Researcher: The target is a MerR family transcriptional regulator from Lactobacillus, possibly one domain of it.
Target sequence: MKIAAFAKLVNISTDTLRYYEKIGLLHPQRNRNGYRDYTDADAALIKFITNLRHAQLKLPEVKQAVALYQSPKSNYCDKETLKLVTKKAQDCQQQAIFYTKMTKILAELKNKIEEEASIDEIENSLKQLGEL
Starting binder sequence: GKYLTKKQKKIVRKYAKDLEELIEELLKTEFSSKELDEIEEKVDEYLQYFDDLDEDYDEEDQKLVNKAKKKLFIVVDLVVEKKKKQ

Computed backbone of the complex, before any changes:
Amino acid sequence: MKIAAFAKLVNISTDTLRYYEKIGLLHPQRNRNGYRDYTDADAALIKFITNLRHAQLKLPEVKQAVALYQSPKSNYCDKETLKLVTKKAQDCQQQAIFYTKMTKILAELKNKIEEEASIDEIENSLKQLGEL
Amino acid sequence: GKYLTKKQKKIVRKYAKDLEELIEELLKTEFSSKELDEIEEKVDEYLQYFDDLDEDYDEEDQKLVNKAKKKLFIVVDLVVEKKKKQ
């Protein structure tokens, strides 16, 4: 699959795909004509990278995770990898707690606005958002 | 095509200037591994901004964006080269 079609498929800009190739996160195959030929494996890798970026992993952490993804038998028991995974699990748990609380407060605020609640009740919900 | 807002044009020109200064610094000085990682994080932020703009702009506005992106990829190439020498 050529770069323009692949970019649309994975919802990633062609510039970002070039960037990932330049920094070694992505290694697309070349066809007989020398053009990049993206595969289903490349799409799976992009989904993996995209999820890590949504989890706010730094670029060195993403590079480490991609290395594990591509060669799990050689590196998955590494002490540095265990440290990374453990820290990111803790970070994700804290983010989940934060967003769960935010969702509850926003749902209450939405209901107050729909029910034309008093300004004091609305201000209380806004205060709770500020105290997260 | 669409047009860039006045604010967007100002930001794109600022990023182009920042990237040009960064190219000059990368050509003149040595950088630690930590400093190179910090530059990559800045590049990622700039690329994210350009991706958020990802529209079919009018020819003149698109040229402004493309000129800034060209400088961004010069920075990427320089950082990659310097990391290989470490």
Structures and binding effects alike are computed from modelled interfaces; nothing here is measured. The starting binder is our first template. Round one makes two substitutions on its helix 3, F73→E and D77→W. How does the pair fare?

Modeller: It is predicted to bind far more weakly, so the template stays. In the template, the binder's F73 lies against D15, R18, Y19 and K22 of the target, and its D77 forms a salt bridge with the target's K22. With both changed, the model finds no placement it trusts, so no new contacts can be read. A likely reason is that E73 gives up an aromatic surface while W77 gives up the charge that pairs with K22. The round can't say which loss matters more.

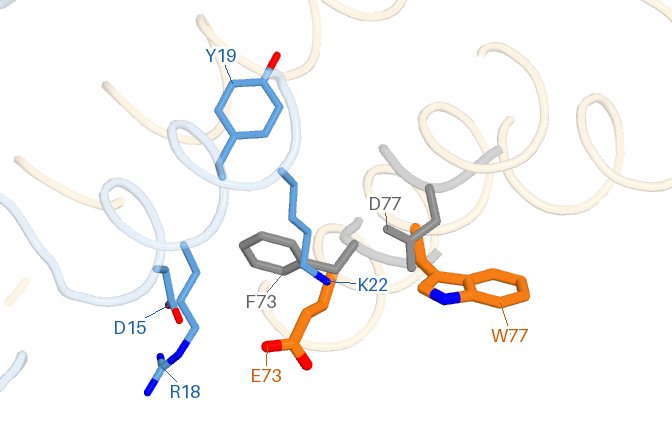
F73→E and D77→W on the binder, near target residues D15, R18, Y19 and K22; the old side chains are gray, the new ones orange and the target blue. Throughout, dashed lines are the polar contacts of just the one model drawn; some don't hold up in repeat predictions, and the text doesn't count them.

Researcher: Next come three substitutions together: L47→S on helix 2, with F73→L and V76→L on helix 3. Two of them keep a greasy side chain. What happens?

Modeller: Predicted binding is greatly reduced, and the template is kept. Before the change, L47 rests on the target's D15, T16 and Y19, F73 covers D15 through K22, and V76 touches Y19 and K22. The variant has no dependable pose to compare. S47 is small and polar, and L73 is no longer aromatic, so the surface facing Y19 probably loses much of its grip. The blame can't be divided among the three.

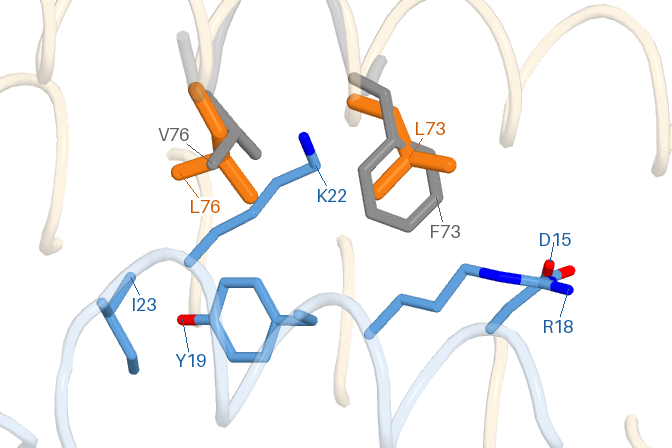
F73→L and V76→L on the binder, near target residues D15, R18, Y19, K22 and I23.

Researcher: What about adding acids? This round tries D44→E on helix 2, plus F73→D and V76→D on helix 3.

Modeller: It ranks far worse, and the template doesn't move. D44 starts in a salt bridge with the target's R53, and E44 would keep that negative charge. The other two substitutions replace nonpolar side chains beside Y19 with charged ones, and D73 would also sit near the target's own acid, D15. That is the likelier trouble, though the interface isn't modelled with enough confidence to show it. D44→E shouldn't be judged from this company.

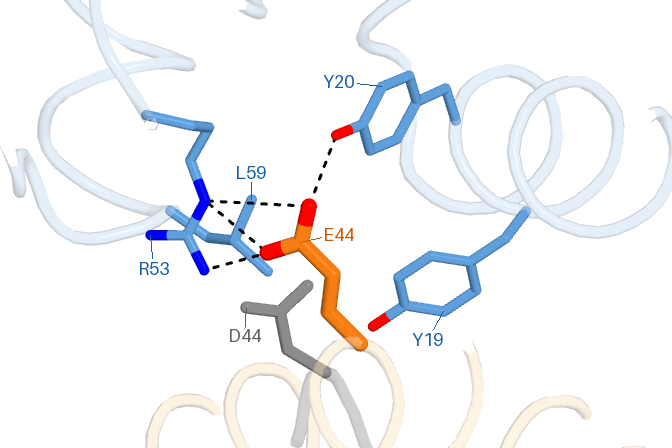
D44→E on the binder, near target residues Y19, Y20, R53 and L59.

Researcher: A milder round, then: V43→M on helix 2 and E55→D in a loop.

Modeller: Predicted binding is essentially unchanged, so the template stays. V43 rests on the target's Y19, whereas M43 only grazes it. The neighbouring D44 now touches Y19 instead, which may make up for the weaker contact. Residue 55 has no lasting contact with the target in either version, and its acid charge is kept.

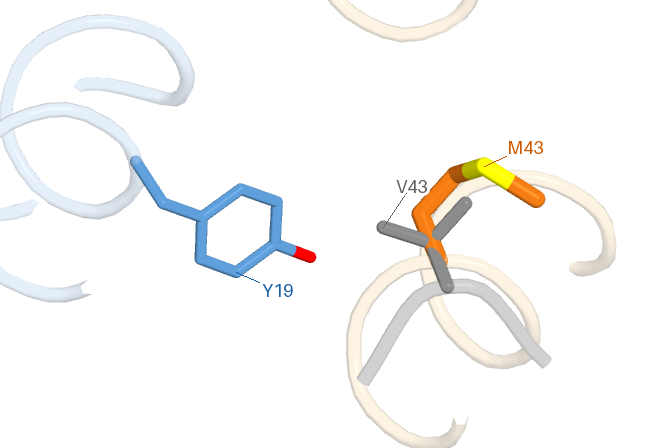
V43→M on the binder, near target residue Y19.

Researcher: Now V43→A on helix 2, with F73→L and D77→E on helix 3. D77→E keeps the charge, so does that help?

Modeller: Not visibly: the trio is computed to be strongly unfavorable, and the template is retained. The original V43 touches Y19, F73 spans D15, R18, Y19 and K22, and D77 pairs with K22. None of these can be followed into the variant, whose pose is unreliable. A43 and L73 both offer less to Y19, a smaller side chain in one case and a nonaromatic one in the other, which may explain the drop. Whether E77 alone would be tolerated remains open.

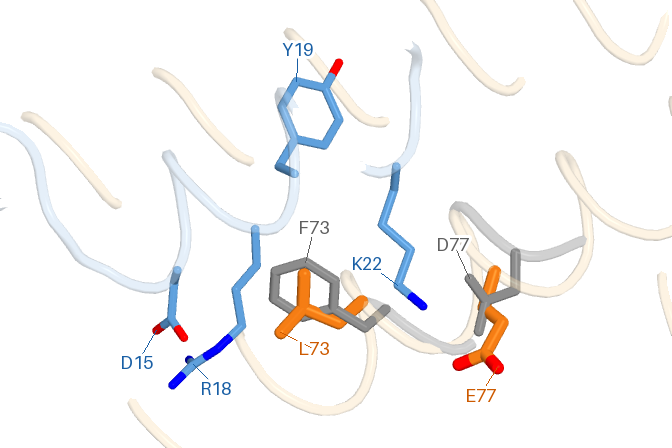
F73→L and D77→E on the binder, near target residues D15, R18, Y19 and K22.

Researcher: D44→E returns in new company: L53→F in a loop and V76→A on helix 3. Does it do better here?

Modeller: Yes, this one outperforms the template in silico, and it becomes the new template. E44 keeps the salt bridge with the target's R53 and adds contacts with Y20 and L59, including a hydrogen bond to Y20. The binder's E41 also gains a salt bridge with R53 and touches K58 and L59. A76, though smaller than valine, still meets Y19 and K22. There are losses too: L47 no longer touches T16, and D51 drops its hydrogen bonds to S13 and T16. The longer acid at 44 plausibly helps by reaching more of the target, but the three substitutions were not separated, and F53 has no steady contact of its own.

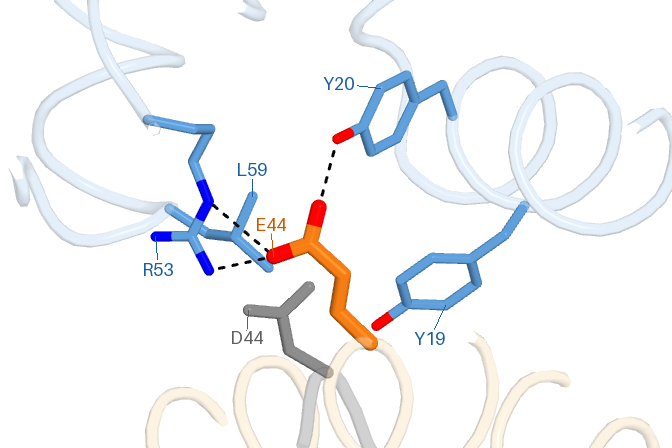
D44→E on the binder, near target residues Y19, Y20, R53 and L59.

Researcher: From this template, the next round reverses a charge with E44→K, and adds D51→H on helix 2 and K69→W on helix 3.

Modeller: Predicted binding falls sharply, and the template holds. E44 had been paired with R53 and resting on Y20 and L59, while K69 held a salt bridge with the target's D15. D51 was only brushing S13. The variant's interface is too uncertain to read. Still, K44 would place a positive charge near the positive R53, and W69 has no charge to offer D15, so lost electrostatic pairing is a reasonable suspicion.

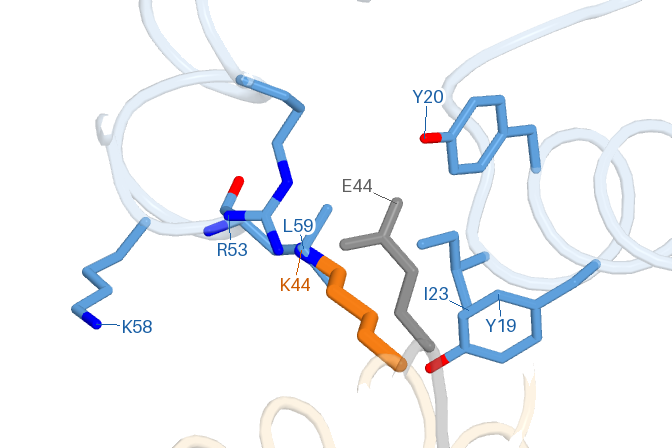
E44→K on the binder, laid onto the earlier design's pose, near target residues Y19, Y20, I23, R53, K58 and L59.

Researcher: Suppose position 44 loses its charge altogether. This round pairs E44→L with V43→L, side by side on helix 2.

Modeller: The pair is predicted to bind more tightly, and it is carried forward as the template. L44 gives up the salt bridge with R53 and the hydrogen bond to Y20, but it lies against Y19, Y20 and L59. L43 keeps the contact with Y19. Elsewhere, E40 now reaches the target's I23, and D51 regains a hydrogen bond to S13, although it also sits near the like-charged D15. Greasy side chains suit the nonpolar L59 and the rings of the two tyrosines, which may outweigh the lost polar contacts. E41 still pairs with R53, so that arginine is not left without a partner. Credit belongs to the pair.

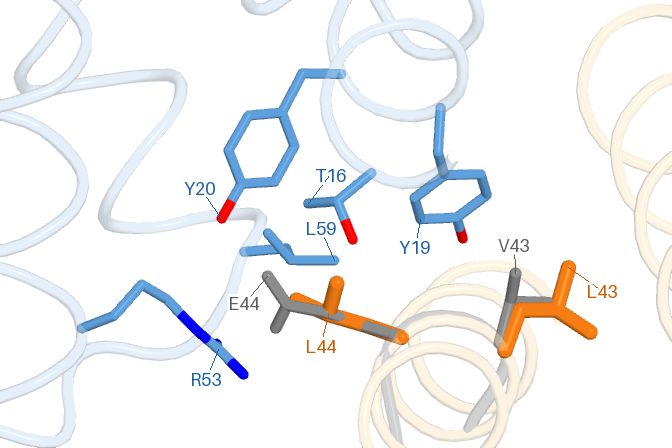
V43→L and E44→L on the binder, near target residues T16, Y19, Y20, R53 and L59.

Researcher: Now a shorter acid on helix 2, E40→D, together with F73→L on helix 3.

Modeller: The double substitution ranks far worse, and the template stays. This time the contacts can be read. D40 still hydrogen-bonds to Y19, through its backbone and now its side chain as well, but it loses the salt bridge with the target's K63 and the contact with I23. L73 merely grazes K22, where F73 had covered D15, R18, Y19 and K22. L44 also leaves Y20, and V80 leaves K22. The loss of the broad aromatic surface at 73 looks like the larger change, but this round alone can't exclude a contribution from position 40.

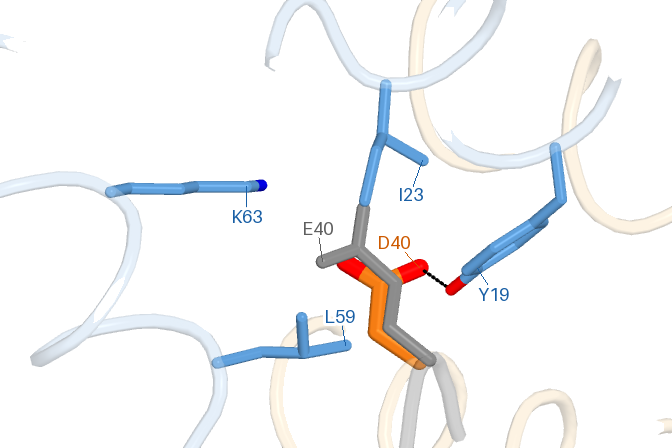
E40→D on the binder, near target residues Y19, I23, L59 and K63.

Researcher: Two loop substitutions next, D54→S and E55→D.

Modeller: They leave predicted binding about where it was, and the template is kept. Neither residue holds a steady contact with the target, before or after. With nothing to gain or lose at the interface, a flat result is what one would expect, even though D54→S removes a charge.

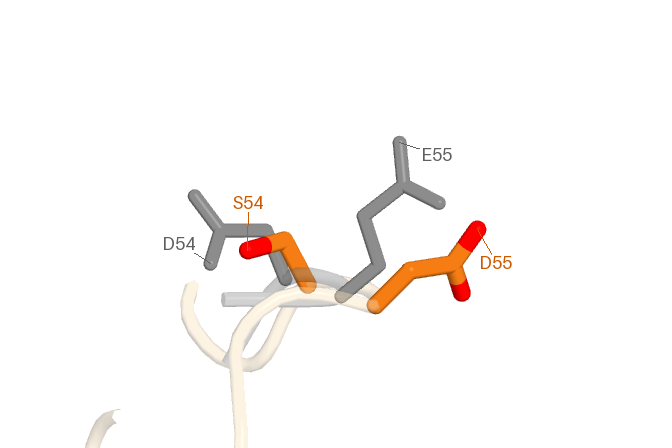
D54→S and E55→D on the binder, with no target residue close enough to be drawn.

Researcher: What if position 40 keeps its size but loses its charge? This round combines E40→Q with I11→T on helix 1.

Modeller: No real difference is computed, so the template remains. Q40 keeps the backbone hydrogen bond to Y19 and the contact with I23, losing only the salt bridge with K63. That suggests the bridge adds little to the prediction, perhaps because glutamine is close to glutamate in size and can fill the same space. Residue 11 doesn't touch the target in either form.

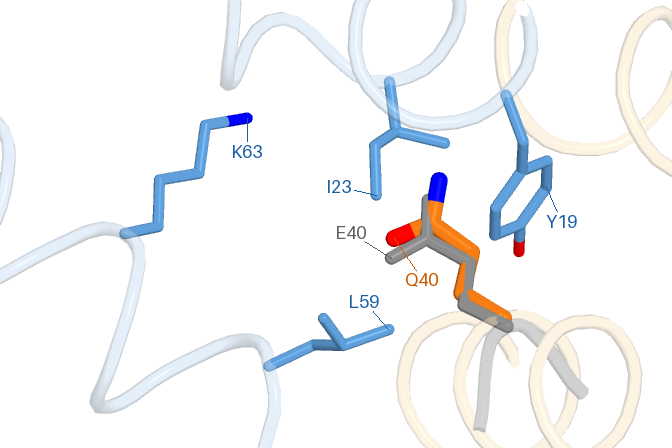
E40→Q on the binder, near target residues Y19, I23, L59 and K63.

Researcher: Helix 2 again: E41→W puts a large aromatic in place of an acid, and L47→N makes a greasy position polar.

Modeller: Together they are computed to be highly unfavorable, and the template is unchanged. In the template, E41 pairs with R53, touches K58 and L59, and hydrogen-bonds to the backbone of L59. L47 rests on D15, T16 and Y19. No trustworthy arrangement emerges for the variant. W41 can't supply the negative charge that R53 had as a partner, and N47 is a poorer match for the ring of Y19; either or both could be responsible.

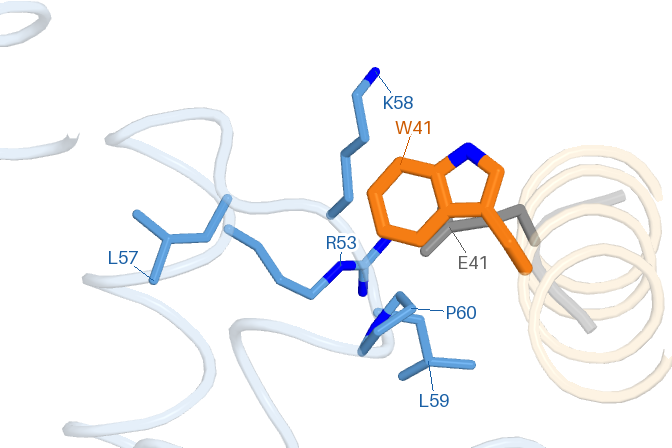
E41→W on the binder, near target residues R53, L57, K58, L59 and P60.

Researcher: E40→Q appears again, now with F50→M on helix 2 and E60→D on helix 3.

Modeller: It ranks level with the template, which stays in place. Q40 again keeps the backbone hydrogen bond to Y19 and its contact with I23 without the bridge to K63. Residues 50 and 60 have no steady contact with the target. The binder's K83 also moves out of range of the like-charged K63, with no visible benefit. The result agrees with the earlier one: charge at position 40 seems dispensable when the side chain's size is kept.

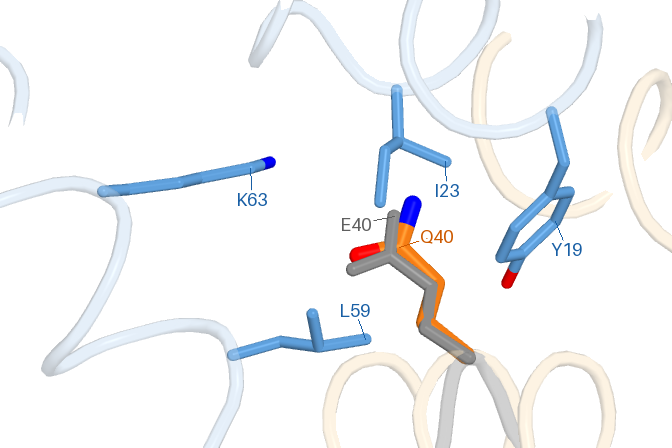
E40→Q on the binder, near target residues Y19, I23, L59 and K63.

Researcher: This round has E41→W on helix 2, with F73→V and K83→F on helix 3. K83 sits near a like charge, so is removing it enough to help?

Modeller: Not in this company: the trio underperforms badly in silico, and the template stands. Any relief between K83 and the target's K63 is hidden by the other changes, and the pose is too uncertain to inspect. E41 loses its charge opposite R53, and V73 is much smaller than the phenylalanine that covers D15, R18, Y19 and K22. Those losses probably dominate, but the round doesn't rank them.

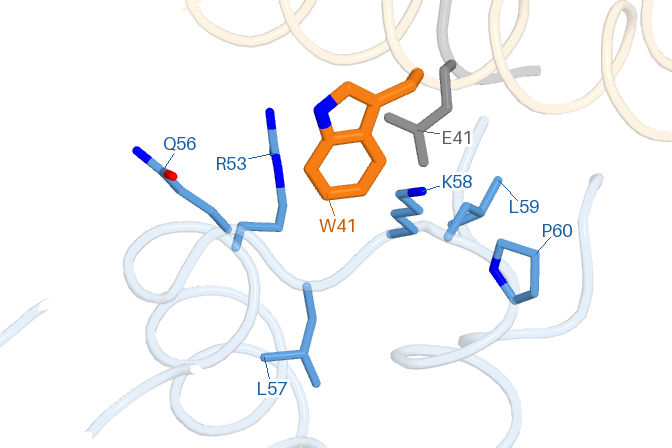
E41→W on the binder, near target residues R53, Q56, L57, K58, L59 and P60.

Researcher: And reversing the charge at that position, E41→R, alongside K69→I on helix 3?

Modeller: Predicted binding is much weaker, and the template is kept. E41's salt bridge with R53 and K69's with D15 are the contacts at stake, and neither replacement can preserve its pairing. R41 would also bring a positive charge towards R53 and K58, so repulsion is a fair inference. The model gives no reliable pose in which to check it.

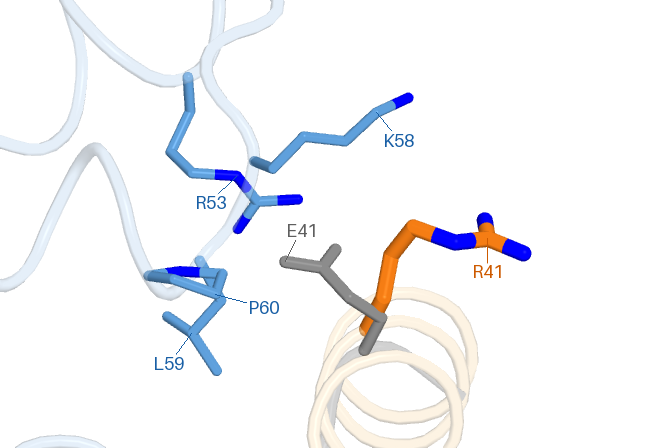
E41→R on the binder, near target residues R53, K58, L59 and P60.

Researcher: Back to helix 3, with A76→K and D77→W.

Modeller: This pair is also predicted to bind far more weakly, leaving the template as it was. A76 fits against Y19 and K22, and D77 both touches K22 and forms a salt bridge with it. K76 would add a positive charge near K22 just as W77 removes the negative one, a combination likely to be unfavorable. Once more, the variant's own contacts can't be trusted.

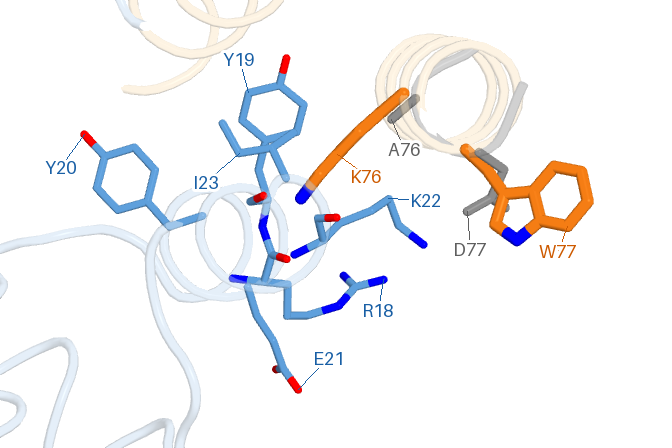
A76→K and D77→W on the binder, laid onto the earlier design's pose, near target residues R18, Y19, Y20, E21, K22 and I23.

Researcher: E41→R also comes with a smaller change on helix 3, A76→G. How does that compare?

Modeller: It ranks far below the template, which is retained. The like-charge problem for R41 near R53 and K58 applies here as well. G76 has no side chain to replace alanine's contacts with Y19 and K22, so it may contribute, and without a confident pose the two effects stay entangled.

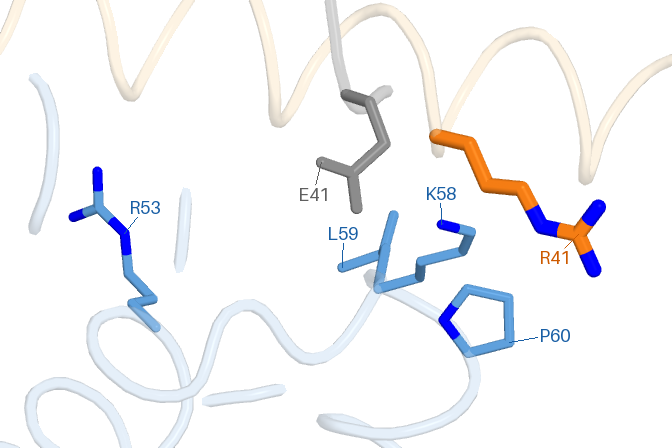
E41→R on the binder, near target residues R53, K58, L59 and P60.

Researcher: Which design stands at the end, then?

Modeller: The one carrying L43 and L44, built on the round that brought in F53 and A76. It ranks far better than the starting binder in the predictions.
Final binder sequence: GKYLTKKQKKIVRKYAKDLEELIEELLKTEFSSKELDEIEEKLLEYLQYFDDFDEDYDEEDQKLVNKAKKKLFIVADLVVEKKKKQ

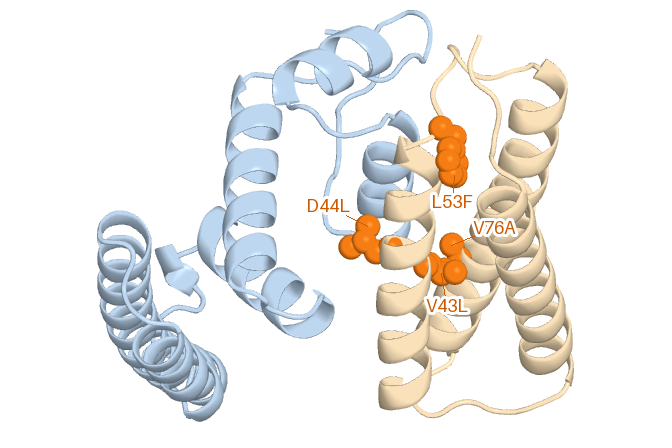
The whole final complex, with the target pale blue, the binder pale orange and the side chains that differ from the start shown as orange spheres.

Researcher: So what does this target want from a binder?

Modeller: The predictions favor a greasy centre ringed by matched charges. On helix 2, leucines at 43, 44 and 47 meet Y19, with L44 also reaching Y20 and L59. On helix 3, F73 is best left alone: every round that replaces it, whether with an acid, leucine or valine, ranks far worse, though always alongside other substitutions. Position 76 favors something small and nonpolar; alanine sits in a winning combination, while leucine, aspartate, lysine and glycine appear only in losing ones.

Around that centre, the target's charges call for opposites: an acid at 41 for R53, an acid at 77 for K22 and a lysine at 69 for D15. Tryptophan or arginine at 41, tryptophan at 77, and tryptophan or isoleucine at 69 all fall in much weaker rounds, but none was tested alone. Position 40 is more forgiving, since glutamine does as well as glutamate.

The things to avoid are polar replacements at 47, positive charge near R53 or K22, and loss of the aromatic at 73. Loop positions 54 and 55 make no steady contact, and the changes tried there barely alter the prediction.